Side-chain replacements in a minibinder against a rhodanese domain-containing protein

Target sequence: MSTYSGDISPRDSWEKLKSTPEARLVDVRTQAEWQFVGLPDLSSLETQPVLVSWQIFPTMTKNDAFAQQLAAQGIGTETPLLFLCRSGVRSKAAAELMTSLGYKECWNISDGFEGPLDESRHRGSQGGWKAQGLPWLQG

Starting binder sequence: QEGPTFSPAQVRRLKRLVRSSIRELRRHARRKGLSRRETRRLLGELFWVFEDDQNDSLKETFRRVARQ

In silico complex, binder last:
Amino acid sequence: MSTYSGDISPRDSWEKLKSTPEARLVDVRTQAEWQFVGLPDLSSLETQPVLVSWQIFPTMTKNDAFAQQLAAQGIGTETPLLFLCRSGVRSKAAAELMTSLGYKECWNISDGFEGPLDESRHRGSQGGWKAQGLPWLQG
Amino acid sequence: QEGPTFSPAQVRRLKRLVRSSIRELRRHARRKGLSRRETRRLLGELFWVFEDDQNDSLKETFRRVARQ
């Protein structure tokens, strides 16, 4: 089956992580994005993001080891997963892949970390983790 | 809500990363025999990693180097 569990807002994903201790947020952005844009801060929920890139920086080619790297984190098929990227596109693809591999509950966090571009070609005003006021860190 | 603001030192470091990243991407494209169209598509995706609407100098650096 290639259909994932569905899209979930950043706020609702927070509530799911809070209510479901085994659930994990999987951030599929590039290493450069983690370093320069920032990361979700899940410390108040006593957990942390799982960081596995969908595309390999800087060639931007698909990470053919994505599923293997995720499983190597000790994440089994029963673990609820919430996938996050910049604006929701890469994380939808990741949710679809992992669903096809037998992971039973895979959500795509809609609008991602930064949200879509607005009419002035700016991010952060039209949705996303940051715009919804959820905790985040910049390193 | 303020967006990220980079110090001059951070901007210099990012510009060096832009140059090396484009070079590495093009080396990979040559090794794999990718078409010019596919290479430009990947460069476009790389551009969005470095996009920062508050730092036009970084965007200009990327565009200039990518055209070479």
């Amino acid at each position: 089956m290639s259909t994932y569990s569905g899209d979930i807002s950043p706020r609702d994903s927070w509530e799911k992580l809070k209510s479901t201790p085994e659930a994990r947020l999987v951030d599929v952005r590039t290493q450069a994005e983690w370093q320069f844009v920032g990361l979700p801060d899940l410390s108040s929920l006593e957990t942390q993001p799982v960081l596995v890139s969908w595309q390999i920086f800087p060639t931007m080619t698909k990470n053919d080891a994505f599923a293997q790297q995720l499983a190597a984190q000790g994440i089994g098929t029963e673990t609820p997963l919430l996938f996050l990227c910049r604006s929701g596109v890469r994380s939808k693809a990741a949710a679809e892949l992992m669903t096809s591999l037998g992971y039973k509950e895979c959500w795509n966090i809609s609008d991602g970390f930064e949200g879509p571009l607005d009419e002035s070609r700016h991010r952060g005003s039209q949705g996303g983790w940051k715009a919804q006021g959820l905790p985040w860190l910049q390193g | 809500q303020e967006g990220p603001t980079f110090s001059p030192a951070q901007v210099r470091r990012l510009k060096r990363l832009v140059r090396s990243s484009i070079r590495e991407l093009r080396r990979h494209a040559r090794r794999k025999g990718l078409s010019r169209r596919e290479t430009r598509r990947l460069l476009g995706e790389l551009f969005w990693v470095f996009e920062d609407d508050q730092n036009d100098s970084l965007k200009e650096t990327f565009r200039r180097v990518a055209r070479q």

The target is a rhodanese domain-containing protein, or possibly one domain of it, and the binder is a 68-residue minibinder that meets it mainly through two helices. Much of the site is a target loop made of Phe57, Pro58, Thr59, Met60 and Thr61. The starting binder also reaches the target's helical residues Glu33 and Phe36 and its loop residues Gln55, Arg86, His122 and Gln138.

All structures and effects described here come from computation, and none has been measured in an experiment. Each variant makes one replacement in the incumbent, the best design so far, and is compared with it.

What happens with E51S, in helix 2 of the starting binder?

Prediction: The variant ranks worse. The binder's Glu51 forms a salt bridge with target Arg86, and with serine in its place the complex cannot be modelled with confidence. Serine is short and uncharged, so loss of the charge pair may contribute. The starting design remains the incumbent.

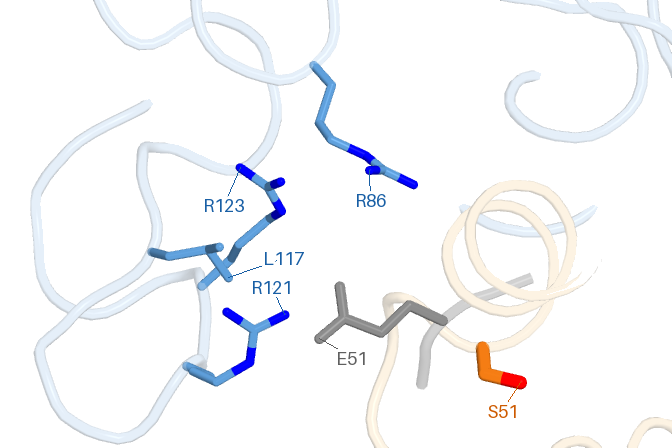
E51S is shown with the old side chain in gray, the new one in orange, and target Arg86, Leu117, Arg121 and Arg123 in blue. These views use one predicted model apiece and draw its polar contacts as dashes; the text goes by what most predictions agree on, which may be fewer bonds.

How does D53F, further along helix 2, compare?

Prediction: Predicted affinity rises, and this variant becomes the incumbent. Asp53 rests against target His122, whereas Phe53 lies on target Phe36 and Val37, a hydrophobic patch that probably suits a nonpolar ring. The neighbours adjust too. Binder Asp52 gains packing and a salt bridge with target Arg86 but comes close to the like charge of target Glu33, and binder Trp48 loses a backbone hydrogen bond to Arg86.

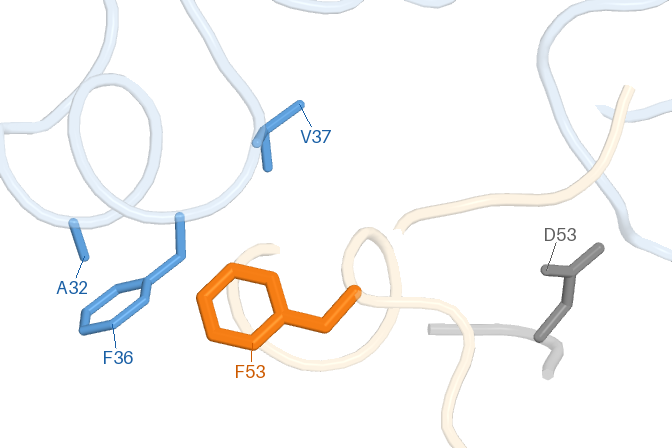
D53F is shown beside target Ala32, Phe36 and Val37, with the old binder laid onto the new pose.

What is the effect of Q54M, in the loop after helix 2?

Prediction: The replacement is predicted to be neutral and is not kept. Gln54 only grazes target Arg123, and Met54 finds no lasting partner. Binder Trp48 and Asp52 shift some contacts, with no net benefit. A hydrophobic side chain presumably adds little when it has no surface to cover.

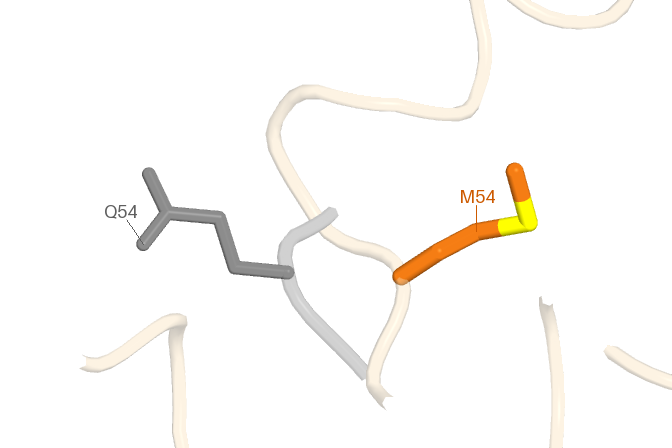
Q54M is shown with the old binder laid onto the new pose and no target residue near enough to draw.

Where does F53S, in helix 2, rank?

Prediction: It ranks lower than the incumbent. Phe53 covers target Phe36 and Val37, while Ser53 makes no consistent contact. The binder's Phe50 picks up some packing on Phe36, but this apparently does not make up for leaving a small polar group at position 53.

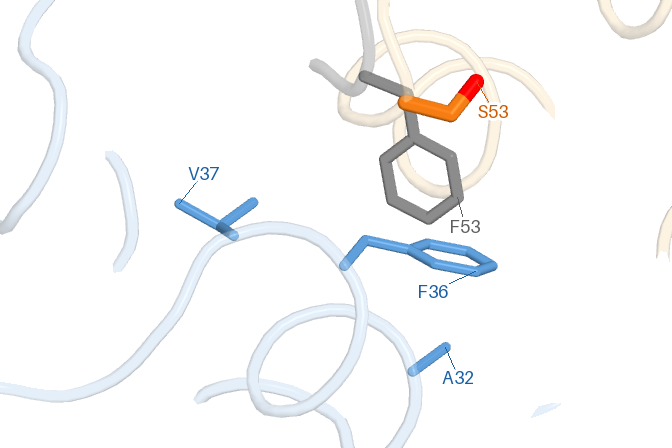
F53S is shown with target Ala32, Phe36 and Val37.

And how does F53V fare at the same position?

Prediction: It ranks about the same, so Phe53 stays. Val53 only brushes target Phe36 and Val37, and binder Trp48 gains packing against target Arg86. Taken with the serine result, this suggests that nonpolar character matters more here than an aromatic ring, although the added Trp48 contact may offset some lost packing.

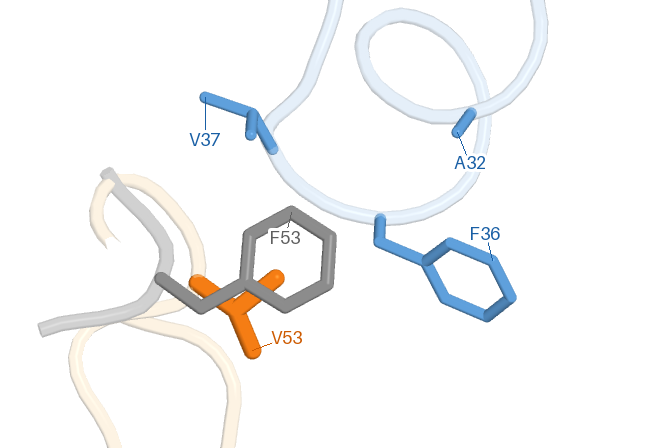
F53V appears next to target Ala32, Phe36 and Val37.

What follows from S21L, in helix 1?

Prediction: Predicted affinity falls sharply. Ser21 sits against target Pro58, and the leucine variant has no reliable placement on the target. A likely reason is that helix 1 passes so close to the proline that only a small side chain fits between them.

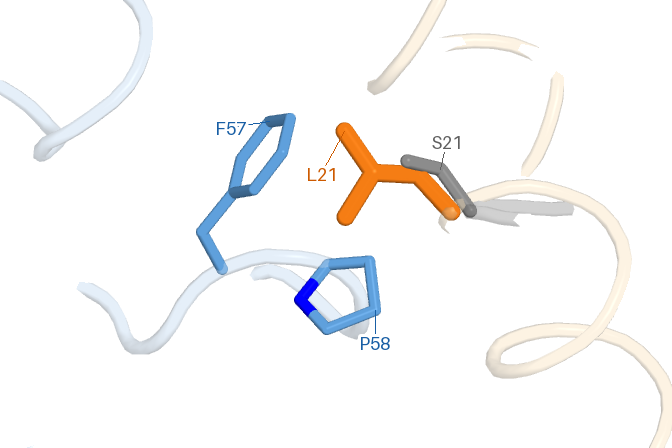
S21L is shown with target Phe57 and Pro58.

What does S21M do at that position?

Prediction: This variant ranks far worse. The contact between Ser21 and target Pro58 again gives way to an uncertain binding mode. Methionine is unbranched and more flexible than leucine, so the result points to bulk as the difficulty, more than any particular shape.

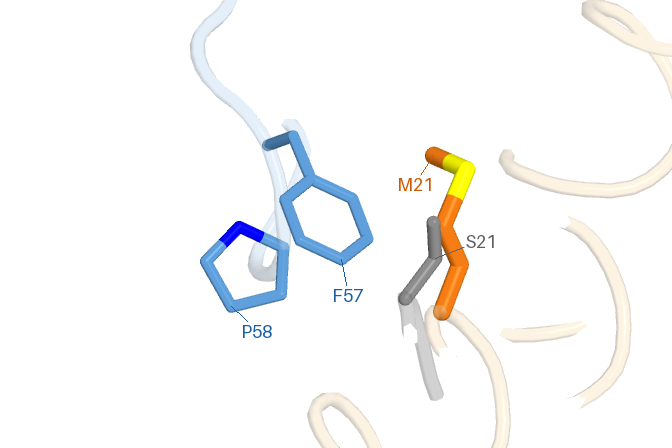
S21M is drawn beside target Phe57 and Pro58.

How does the design respond to P4Y, in the binder's N-terminal loop?

Prediction: Predicted affinity is essentially unchanged, and Pro4 is retained. The proline contacts target Gln138, while the tyrosine reaches target Val37 and Trp136 as well. The contacts do not explain why this wider footprint brings no gain, and they show that touching more of the target need not improve a design.

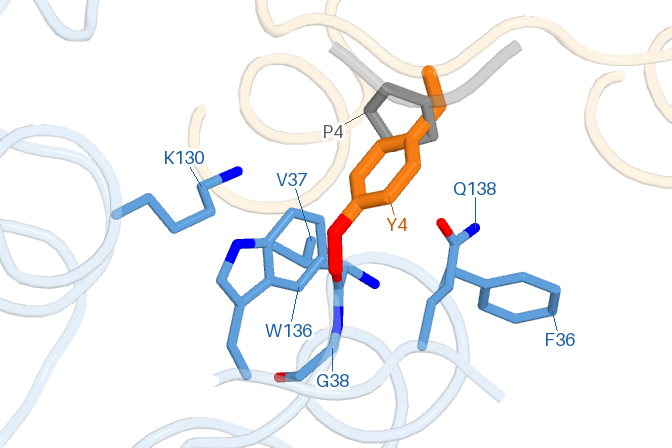
P4Y is shown among target residues including Val37, Trp136 and Gln138.

What is the outcome of L25H, in helix 1?

Prediction: The replacement is predicted to be strongly deleterious. Leu25, one turn from binder Ser21, leans on target Thr59, and with histidine no dependable complex emerges. A flat, polar ring may be a poor substitute for an aliphatic side chain where the helix meets the target loop.

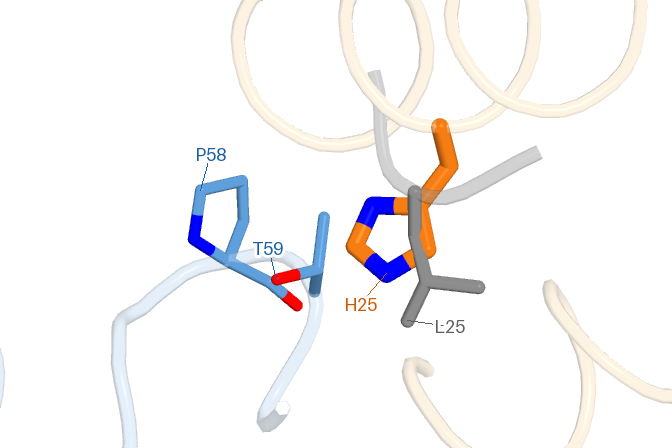
L25H is shown with target Pro58 and Thr59.

How does D52K, a charge reversal in helix 2, compare?

Prediction: It ranks far lower. Asp52 lies among mixed charges, forming salt bridges with target Arg86 and Arg123 while sitting near target Glu33 and Glu114. The lysine variant cannot be placed with confidence. Lysine might seem suited to the glutamates, but it probably puts a long, positive side chain too close to the arginines.

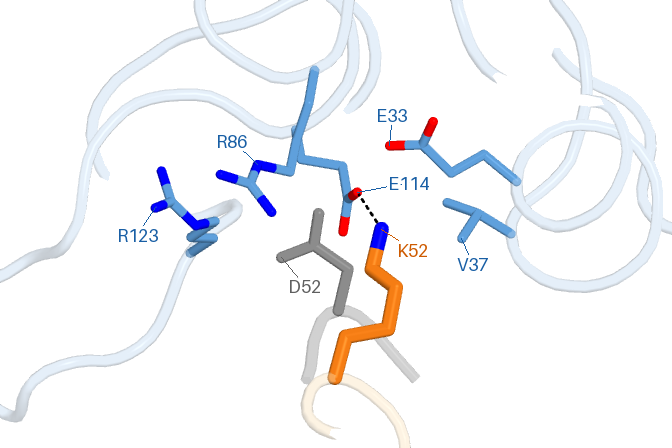
D52K is shown amid target Glu33, Val37, Arg86, Glu114 and Arg123.

What happens with S21W, back in helix 1?

Prediction: There is a large fall in predicted affinity. Where Ser21 fits against target Pro58, tryptophan leaves the binder without a well-defined position. Branched, flexible and aromatic replacements all behave alike here, which supports the inference that space is tight.

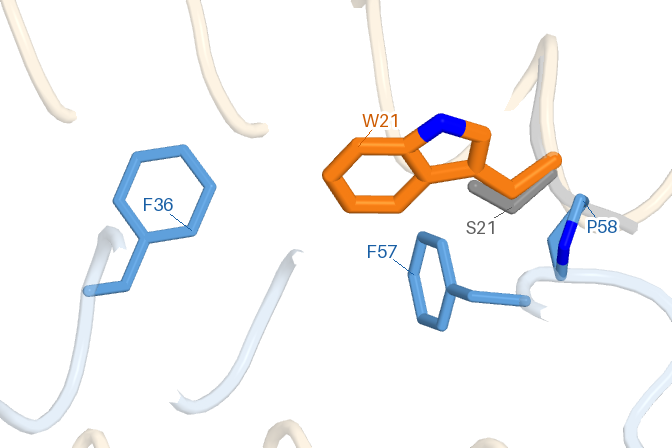
S21W appears with target Phe36, Phe57 and Pro58.

What is the effect of F53Y, which adds a hydroxyl group in helix 2?

Prediction: The variant ranks worse. Tyr53 keeps the packing on target Phe36 and Val37 and adds a hydrogen bond to the backbone of target Ala32, while binder Trp48 gains contact with target Arg86. These contacts alone do not account for the decline. One possibility is that stripping water from the hydroxyl costs more than the new bond returns.

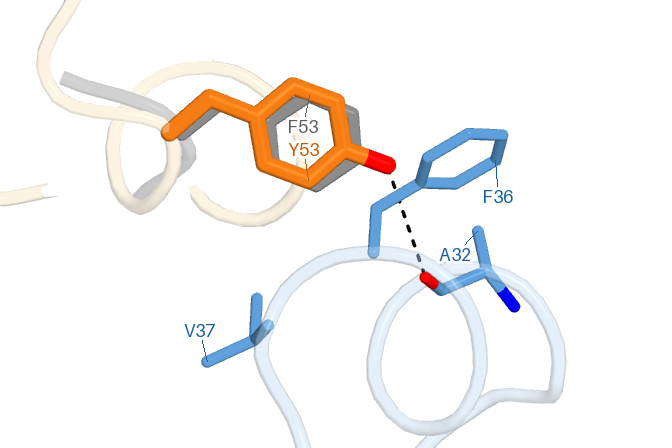
F53Y is shown beside target Ala32, Phe36 and Val37.

Where does L42V, earlier in helix 2, rank?

Prediction: It ranks lower, and Leu42 stays. The leucine presses against target Met60, whereas the shorter valine only skims Met60 and Thr59. Reduced packing is one possible cause. Another is that valine, which branches next to the backbone, is generally less favorable in a helix.

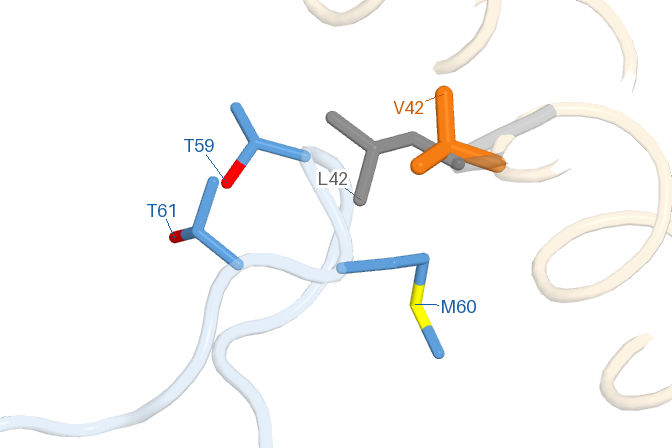
L42V is shown with target Thr59, Met60 and Thr61.

How does V49A, also in helix 2, fare?

Prediction: It is predicted to be deleterious. Val49 nestles among target Glu33, Phe57 and Met60, while Ala49 keeps only faint contact with the last two. Removing two methyl groups probably leaves a gap in the interface, and a new contact between binder Arg13 and target Phe36 does not appear to compensate.

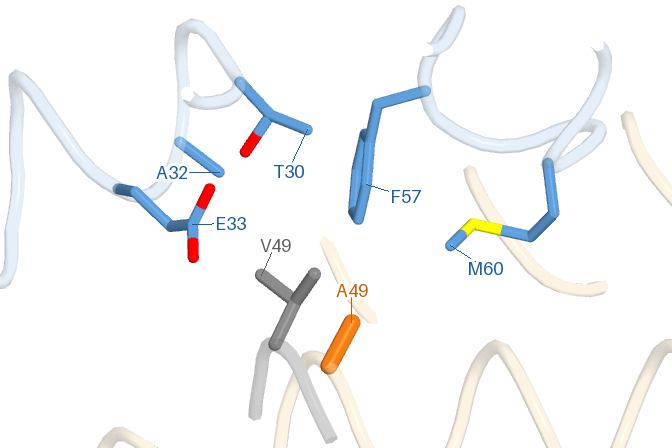
V49A is drawn with target Thr30, Ala32, Glu33, Phe57 and Met60.

What follows from R13Y, in helix 1?

Prediction: The variant ranks better and becomes the incumbent, carrying Tyr13 along with Phe53. Arg13 has no persistent target contact, while Tyr13 lightly touches target Phe36. An aromatic ring may suit the edge of this hydrophobic patch better than a charge does. The contact is marginal, however, and binder Asp52 loses its salt bridge to target Arg123, so the explanation is incomplete.

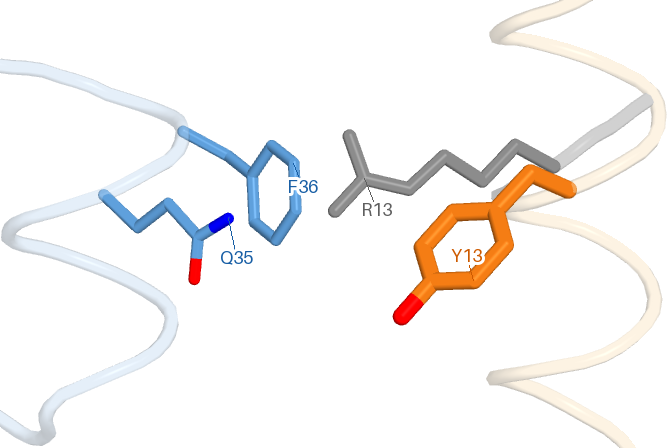
R13Y is shown with target Gln35 and Phe36.

What does E51T do in helix 2?

Prediction: Predicted affinity falls. In this background neither Glu51 nor Thr51 holds a steady contact with the target, and binder Tyr13 even settles more fully onto target Phe36, so the contacts leave the result unexplained. Since serine also ranks worse here, glutamate may help by favoring the helix or through longer-range attraction to the target's arginines.

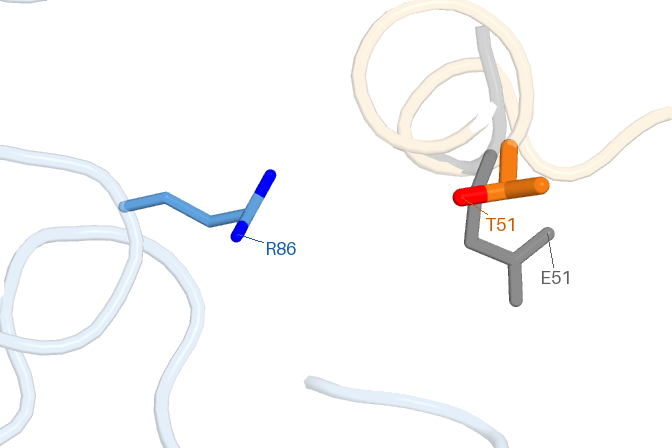
E51T is shown near target Arg86.

How does the design respond to D52S, at the next position?

Prediction: It ranks higher, and Ser52 joins Tyr13 and Phe53 in the incumbent. Before the replacement, Asp52 rests on target Arg86 but lies close to the negative charges of target Glu33 and Glu114. Ser52 makes only glancing contact with these residues and with target Val37. A small neutral side chain plausibly relieves the repulsion without bringing in lysine's bulk or positive charge. Binder Glu51 also gains a salt bridge with target Arg123, which may contribute.

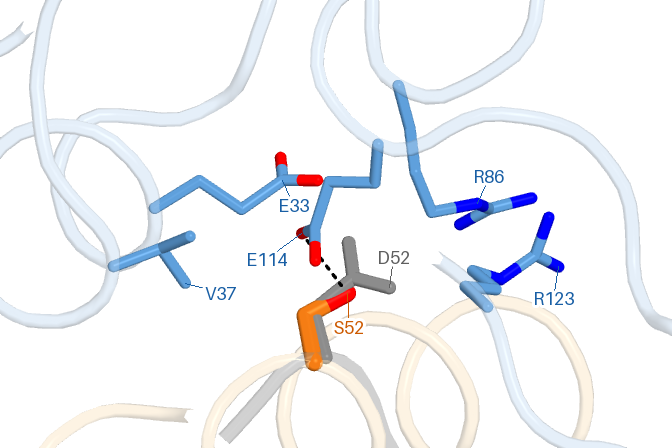
D52S is shown amid target Glu33, Val37, Arg86, Glu114 and Arg123.

What is the outcome of L42S, in helix 2?

Prediction: The replacement is predicted to be neutral, and the incumbent keeps Leu42. Serine trades the leucine's packing on target Met60 for slight contact with Thr59 and Met60, much as valine does. Lost packing alone therefore cannot explain why valine ranks lower. Its branched shape may matter, or the difference may reflect the different incumbents in which the two replacements are made.

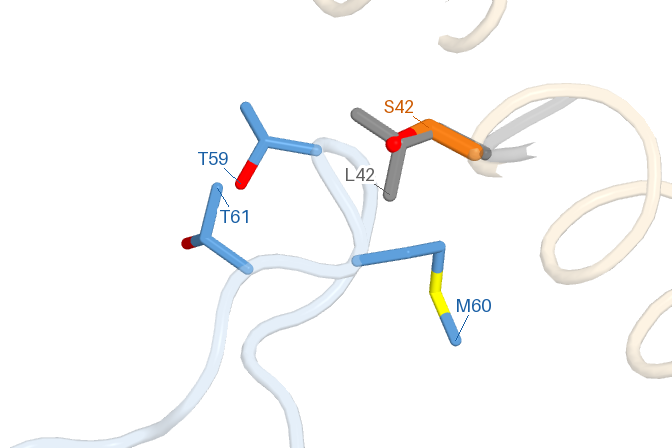
L42S appears beside target Thr59, Met60 and Thr61.

The best design overall carries R13Y, D52S and D53F. It ranks far better than the start, and its interface is predicted with confidence.

Final binder sequence: QEGPTFSPAQVRYLKRLVRSSIRELRRHARRKGLSRRETRRLLGELFWVFESFQNDSLKETFRRVARQ

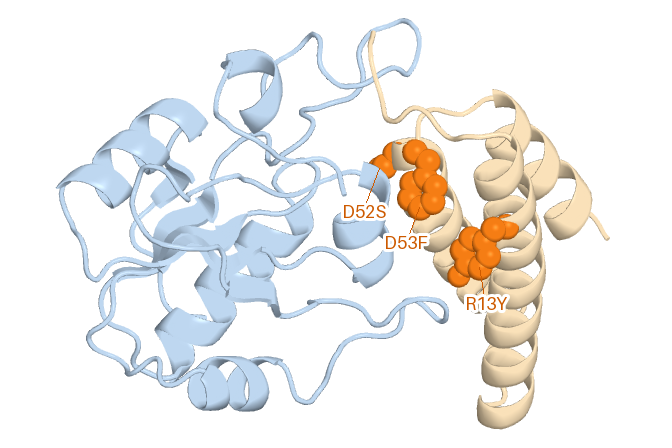
The whole final complex is shown with the target in pale blue, the binder in pale orange, and the side chains that differ from the start as orange spheres.

Against this target, the predictions favor a close, largely nonpolar fit around the loop from Phe57 to Thr61. The binder supplies it with Leu17, Ser21, Glu24, Leu25 and His28 in helix 1, and Leu42, Glu45, Leu46, Val49 and Phe50 in helix 2. Among the positions varied, the preference is for a small residue at 21, leucine over histidine at 25, and valine's bulk over alanine at 49. Position 42 is less clear, tolerating serine in one background but disfavoring valine in another.

At the target's Phe36 and Val37 patch, the predictions favor a nonpolar residue at binder position 53, either phenylalanine or valine, with tyrosine at position 13 on the rim. Binder Phe6 and Leu14 also lie against Phe36. Beside the target's mixed arginines and glutamates, the favored pair is glutamate at binder position 51 and a small neutral residue at 52, while binder Trp48 rests on target Arg86 and Leu117. The replacements at binder loop positions 4 and 54 offer no predicted gain. The predictions weigh against polar groups at binder position 53, and most strongly against bulk at 21, histidine at 25 and lysine at 52.